Q: The target is the cell fate regulator YmcA from Enterococcaceae: MGFLEEEQQVAREVDKLVALLQESELVQNFKTVEKQARNHAGLKELEEQIKAAQKDAVNFAHYDKPEAEKMAIQEIDRLNQAFKNHPLVQDYRNQLIEADELLQHISTTIQKEVNEAIEKEEENATKNETHPDDGTILWH
The starting design is a 66-residue minibinder: SSSPSLRERNASYLARFAAQFLKKLMRLFGFDDDEDDEDDPPGTIWGLLPALKEAVLRNVAMKLVQ

Folding the sequences together gives this model.
């Protein structure tokens, strides 16, 4: 019976935290940049050009056309650089980095709070059990 | 265990919290695509999503169970 109540309490606390994150500027900015990148016609064109150049390279390798294959690989490299340097791709990557940093901070904070609560409970149990009626307990 | 300590019970609570939190967080960021057919979208953006998901899950899980 206690494990079911514990699972429900865990779910409630998780839902509270997720609701706060949902409203955060970081999550809203991430979703905006992701939508812009997915819907951007220039990025879609780069994706199709990369796919076409990759198919060309495979075909030229298959038909033993090493000069054409080299040119196709060079084109793939140029297109990949254009993709990586695109402002929306850079913004999206930066948002992913910020999300990772936030998640690391949340994880560290939760761990610290749990460890402090454990230490406090162990301290209270030891001190209160040892000196309930002694009058030598002088802390608050 | 048949007589878990306070520390063992809180570690179990934290592990369950981390698992549920990471699952909902992945959905919140749109990282959860275990049933999506976008298995390998073109370009470097979509190639980075699986690596970021794994790194986030690994780092958070390690910190929460320590």
């Amino acid at each position: 019976m206690g494990f079911l109540e514990e699972e429900q309490q865990v779910a409630r606390e998780v839902d509270k935290l997720v609701a706060l994150l949902q409203e955060s500027e970081l999550v809203q900015n991430f979703k905006t940049v992701e939508k812009q990148a997915r819907n951007h016609a220039g990025l879609k064109e780069l994706e199709e050009q990369i796919k076409a150049a990759q198919k060309d390279a495979v075909n030229f390798a298959h038909y033993d056309k090493p000069e054409a294959e080299k040119m196709a690989i060079q084109e793939i490299d140029r297109l990949n650089q254009a993709f990586k340097n695109h402002p929306l791709v850079q913004d999206y990557r930066n948002q992913l980095i910020e999300a990772d940093e936030l998640l690391q901070h949340i994880s560290t904070t939760i761990q610290k709070e749990v460890n402090e609560a454990i230490e406090k409970e162990e301290e209270n149990a030891t001190k209160n059990e040892t000196h309930p009626d002694d009058g030598t307990i002088l802390w608050h | 265990s048949s007589s878990p300590s306070l520390r063992e019970r809180n570690a179990s609570y934290l592990a369950r919290f981390a698992a549920q939190f990471l699952k909902k967080l992945m959905r919140l960021f749109g990282f959860d695509d275990d049933e999506d057919d976008e298995d390998d979208p073109p370009g470097t953006i979509w190639g980075l999503l699986p690596a970021l998901k794994e790194a986030v899950l690994r780092n958070v899980a390690m910190k929460l169970v320590q």
What is the site like?

A: It is mostly helical, mixing hydrophobic target residues such as Val14, Phe83 and Ile110 with charged ones. All structures and binding outcomes here are predictions from modeled complexes, not measurements.

Q: Would the binder mutation Tyr13→Phe be a gain or a loss?

A: Neither is predicted. It removes a hydroxyl from helix 1, but neither version docks reliably, so contacts cannot be compared. The start remains the parent sequence, the best so far, on which each step builds.

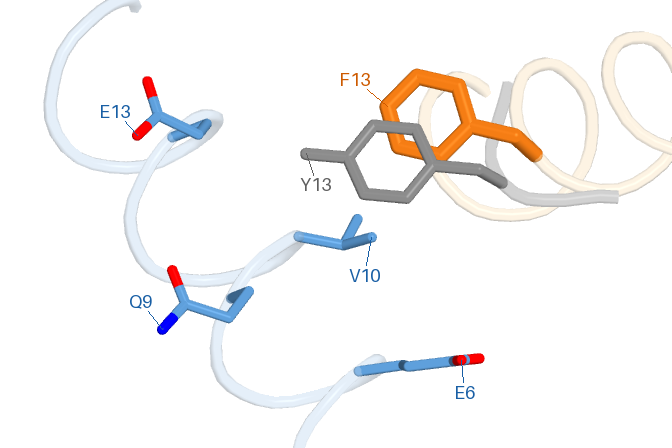
Tyr13→Phe, with the old side chain gray, the new one orange, and target Glu6, Gln9, Val10 and Glu13 blue. In every panel, a dashed line is a polar contact in that particular model; only those that persist from model to model count as bonds in the text.

Q: Is predicted binding lower or higher after Leu52→Glu?

A: Far higher, by prediction. The binder now has a well-defined pose, with Glu52 on helix 2 forming a salt bridge to target Arg93. This charge pairing, impossible for leucine, probably helps position the helix. The variant becomes the parent sequence.

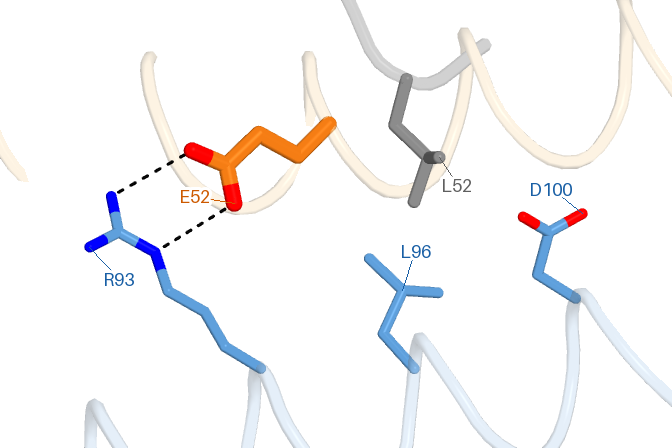
Leu52→Glu with target Arg93, Leu96 and Asp100.

Q: Is Trp46→Phe + Val60→Ala predicted to bind worse than the parent sequence?

A: No, it is expected to bind better, and both helix 2 mutations are kept. Phe46 retains target Ala37, Arg38 and a hydrogen bond to Glu47, while reaching hydrophobic Leu43 and Phe83. Ala60 keeps target Leu103 and Ser107 but leaves Gln104. Smaller side chains may fit more easily, though neither mutation is tested alone.

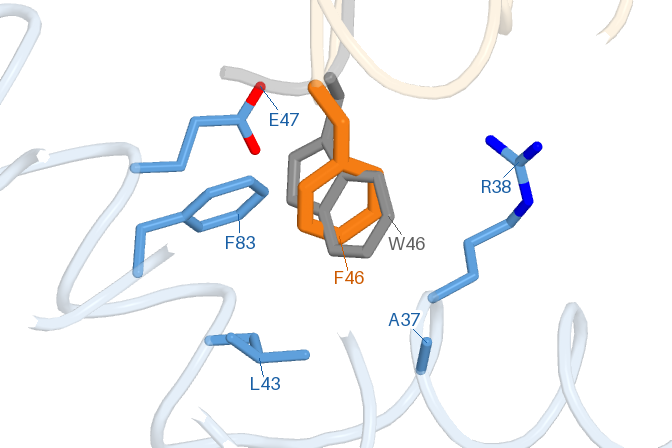
Trp46→Phe with target Ala37, Arg38, Leu43, Glu47 and Phe83.

Q: Would weaker binding be expected from Pro50→Thr + Lys53→Gly + Lys63→Met + Leu64→Lys?

A: Yes, weaker binding is predicted, so these helix 2 mutations are dropped. Thr50 gains a hydrogen bond to target Arg38, and Met63 reaches target Ile110. However, Gly53 loses the salt bridge to target Glu34, and Lys64 stops packing against target Ser107 and Ile110. Glycine may also loosen the helix.

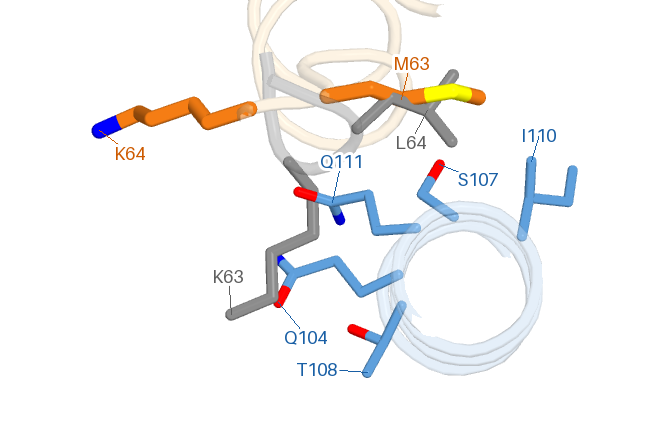
Lys63→Met + Leu64→Lys with target Ser107, Ile110 and Gln111.

Q: After Lys24→Leu + Glu38→Asp + Pro42→Ala + Ile45→Pro, is the binder expected to attach better?

A: No, less well in the model, so the parent sequence stays. Leu24 on helix 1 keeps target Val14 and Val18 but forfeits the salt bridge to Asp15, a plausible cost. In the binder's loop, Asp38 makes no lasting contact and Ala42 gains a backbone hydrogen bond to target Lys51. Pro45 still meets target Glu47.

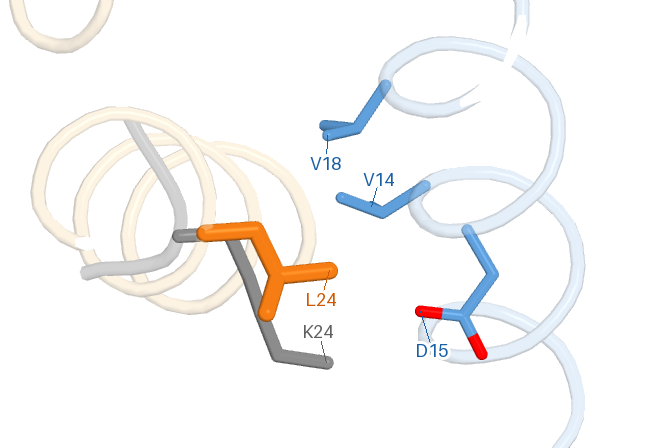
Lys24→Leu with target Val14, Asp15 and Val18.

Q: Would Arg16→Lys + Ile45→Arg + Leu57→Phe + Leu64→Val be a gain or a loss?

A: A large predicted loss, so none is kept. Lys16 on helix 1 still pairs with target Glu6 but loses the Glu7 salt bridge and Phe3 contact. Arg45 leaves target Glu47, and Val64 loses a backbone hydrogen bond to target Gln111. Closer packing of Phe57 against target Leu103 apparently cannot compensate.

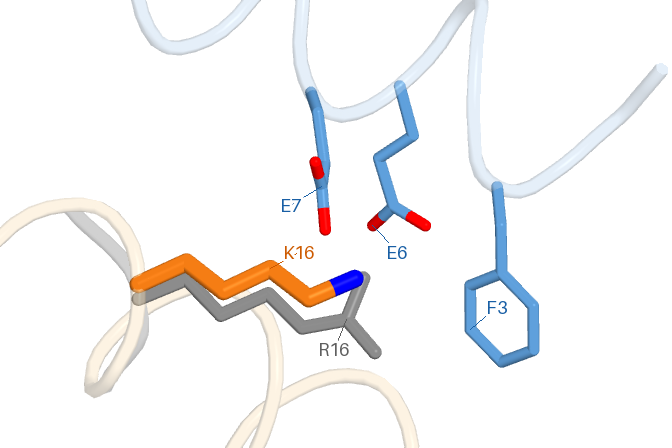
Arg16→Lys with target Phe3, Glu6 and Glu7.

Q: Is predicted binding lower or higher after Ser1→Tyr + Asn10→Ile + Lys53→Asn + Leu64→His?

A: Far lower, as computed, and the variant is discarded. It has no reliable placement, so its contacts are unknown. Asn53 lacks the charge that pairs with target Glu34, and His64 is more polar than the leucine against target Ile110. Either could matter, as could removing Asn10's hydrogen bond to target Asn115.

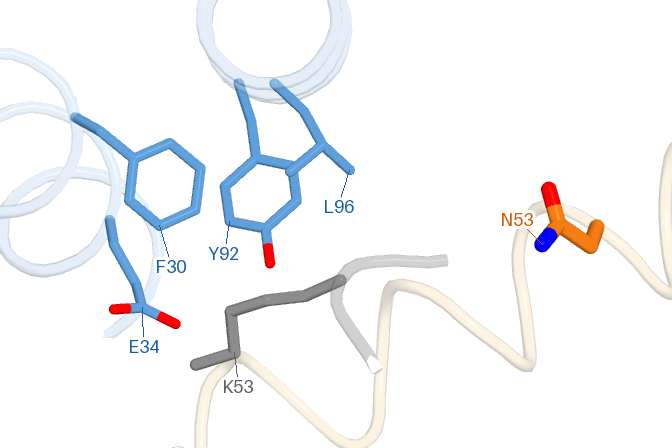
Lys53→Asn, overlaid on the earlier design's pose, with target Phe30, Glu34, Tyr92 and Leu96.

Q: Is Ile45→Pro alone expected to bind worse than the parent sequence?

A: No, about the same is predicted, and isoleucine stays. This helix 2 position shifts from target Glu47 to Ile50. Proline may be tolerated because it sits at the helix's beginning, which suggests that the earlier loss involving it depends on the accompanying mutations.

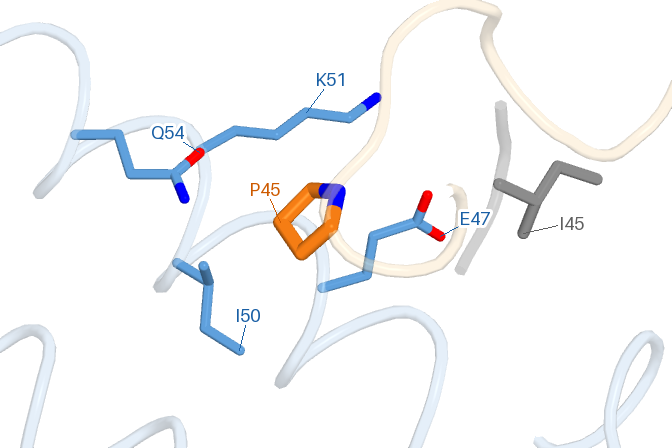
Ile45→Pro, with the old binder overlaid on the new pose, beside target Glu47 and Ile50.

Q: Would weaker binding be expected from Asn10→Ala + Gln20→Arg + Leu48→Ile + Pro50→Arg?

A: No, better binding is predicted, and all four enter the parent sequence. Ile48 trades a glancing contact with target Arg93 for packing against Phe83, while binder Ile45 gains target Leu46. Arg50, like proline, only grazes target Tyr92. On helix 1, Ala10 and Arg20 keep their packing but lose hydrogen bonds to target Asn115 and Glu7, respectively. Better hydrophobic seating of helix 2 may explain the gain, but no single mutation can be credited.

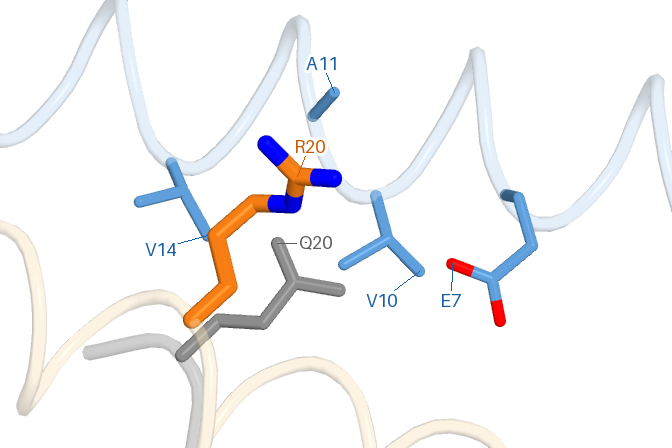
Gln20→Arg with target Glu7, Val10, Ala11 and Val14.

Q: After Leu14→Ile, is the binder expected to attach better?

A: No, about as before in the model, so leucine stays. Ile14 on helix 1 keeps target Val114 but loses Gln111, perhaps offset by binder Leu6 and Arg7 reaching target Ile118.

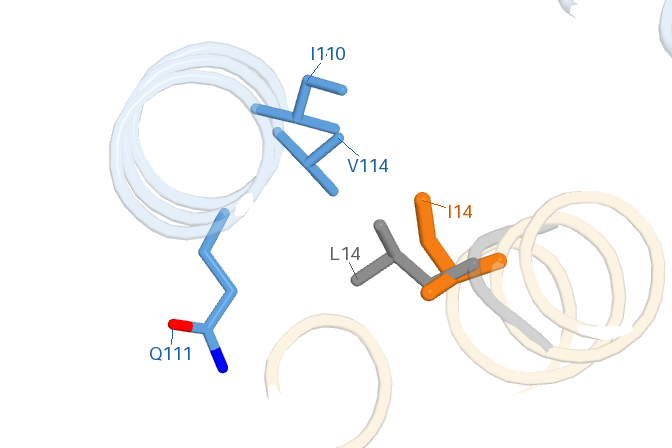
Leu14→Ile with target Ile110, Gln111 and Val114.

Q: Would Arg16→Met + Arg20→Lys + Leu28→Phe + Ile45→Leu be a gain or a loss?

A: Neither, by prediction, and the parent sequence stands. Met16 gives up salt bridges to target Glu6 and Glu7, but Lys20 now pairs with Glu7, possibly compensating. Phe28 shifts from target Val18 and Leu21 toward Val27, while Leu45 reproduces isoleucine's contacts.

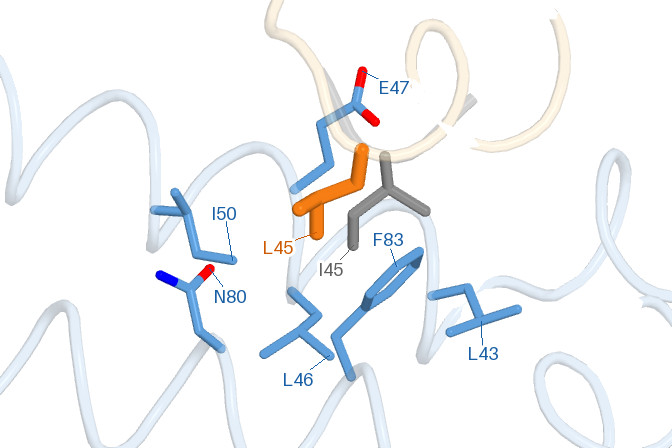
Ile45→Leu with target Leu46, Glu47, Ile50 and Phe83.

Q: Is predicted binding lower or higher after Leu28→Val?

A: Neither; computed binding is essentially the same, and leucine remains. The shorter valine on helix 1 loses target Val18 and Leu21 but keeps Gln22 and the backbone hydrogen bond to Lys31, suggesting that leucine's extra reach is dispensable.

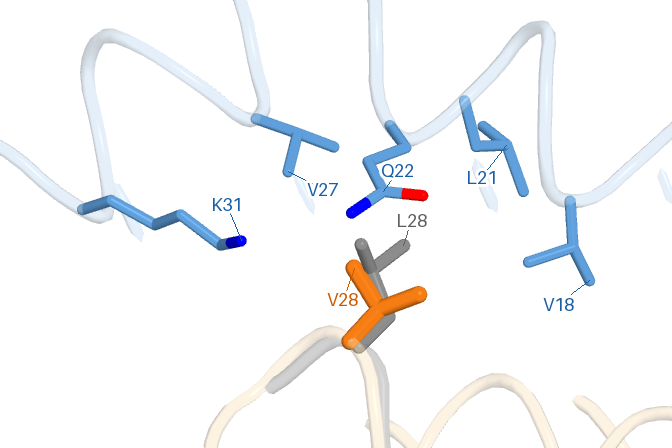
Leu28→Val with target Val18, Leu21, Gln22 and Lys31.

Q: Is Ser12→Arg + Phe31→Asp predicted to bind worse than the parent sequence?

A: No, about the same is expected, and neither is adopted. Binder positions 12, on helix 1, and 31, in the loop, lack persistent target contacts before and after, which probably explains their tolerance of charge.

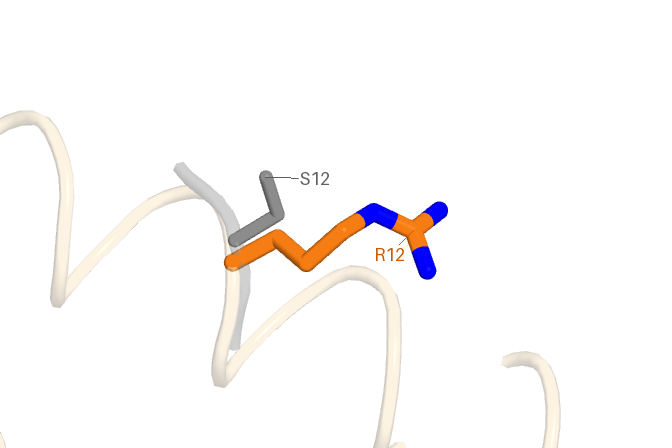
Ser12→Arg, with no target residue near enough to draw.

Q: Would weaker binding be expected from Phe17→Lys + Leu49→Ile + Leu57→Trp + Leu64→Thr?

A: Yes, far weaker binding is predicted, with no dependable pose, so the parent sequence stays. In the parent, Phe17 on helix 1 nestles among target Val10, Val14, Leu17 and Ile110, a hydrophobic patch likely to disfavor lysine's charge. The three helix 2 mutations may also contribute.

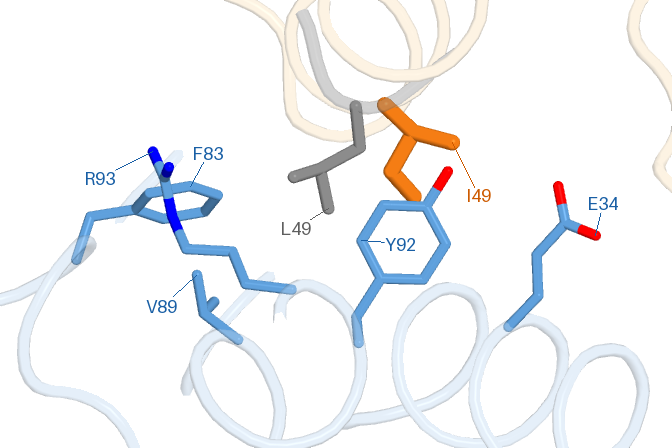
Leu49→Ile with target Phe83, Val89, Tyr92 and Arg93.

Q: After Asp40→Glu + Thr44→Ser, is the binder expected to attach better?

A: No, it is modeled about as before, and neither loop mutation is kept. Glu40 preserves the salt bridge to target Arg38 but approaches like-charged Glu47. Ser44 loses threonine's hydrogen bond to that glutamate, apparently at little cost.

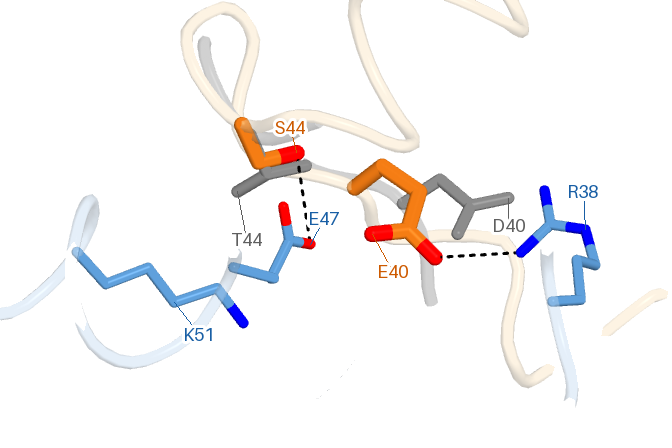
Asp40→Glu + Thr44→Ser with target Arg38, Glu47 and Lys51.

Q: Would Phe17→Asp + Leu49→Met be a gain or a loss?

A: A predicted loss, so this step is set aside. Asp17 abandons the hydrophobic patch and puts negative charge near target Glu7. Met49 keeps target Phe83 and Tyr92 but loses Arg93. Asp17 seems the likelier cause, though it is not isolated.

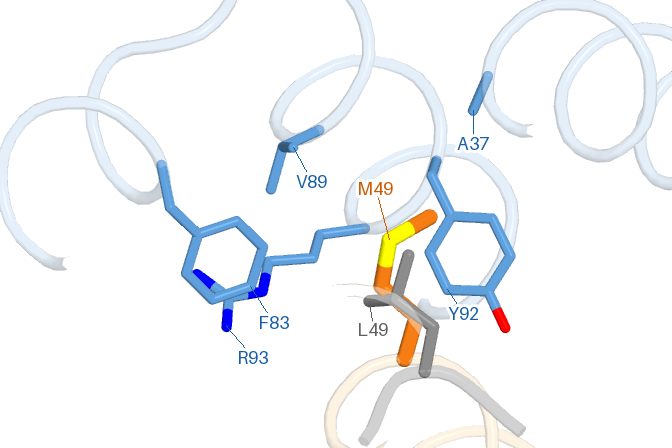
Leu49→Met with target Phe83, Tyr92 and Arg93.

Q: Which design ranks best overall?

A: The one carrying Asn10→Ala + Gln20→Arg + Trp46→Phe + Leu48→Ile + Pro50→Arg + Leu52→Glu + Val60→Ala, predicted to bind far better than the start: SSSPSLRERAASYLARFAARFLKKLMRLFGFDDDEDDEDDPPGTIFGILRAEKEAVLRNAAMKLVQ

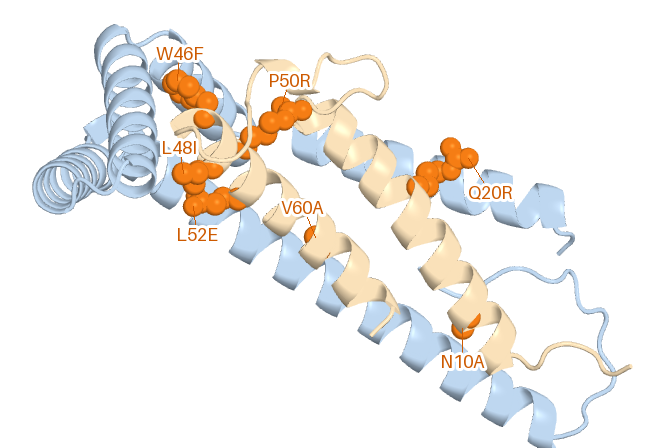
The final complex, with the target pale blue, the binder pale orange, and side chains differing from the start as orange spheres.

Q: What does this target want from a binder?

A: The predictions favor two helices combining hydrophobic packing with matched charges. The clearest preference is glutamate at binder position 52, opposite target Arg93. Helix 2 also offers hydrophobic Ile45, Ile48 and Leu49 to target Phe83, aromatic Phe46 to target Ala37, positive Lys53 to target Glu34, small Ala60 to target Leu103, and Leu64 to target Ile110. On helix 1, aromatic Phe17 and Phe21 cover target Val14 and Leu17, while positive Arg16 and Lys24 meet target Glu6, Glu7 and Asp15.

The predictions disfavor charge at binder position 17 and replacing Lys24, Lys53 or Leu64, though that evidence comes from combined mutations. Binder positions 12, 28 and 31 appear more forgiving.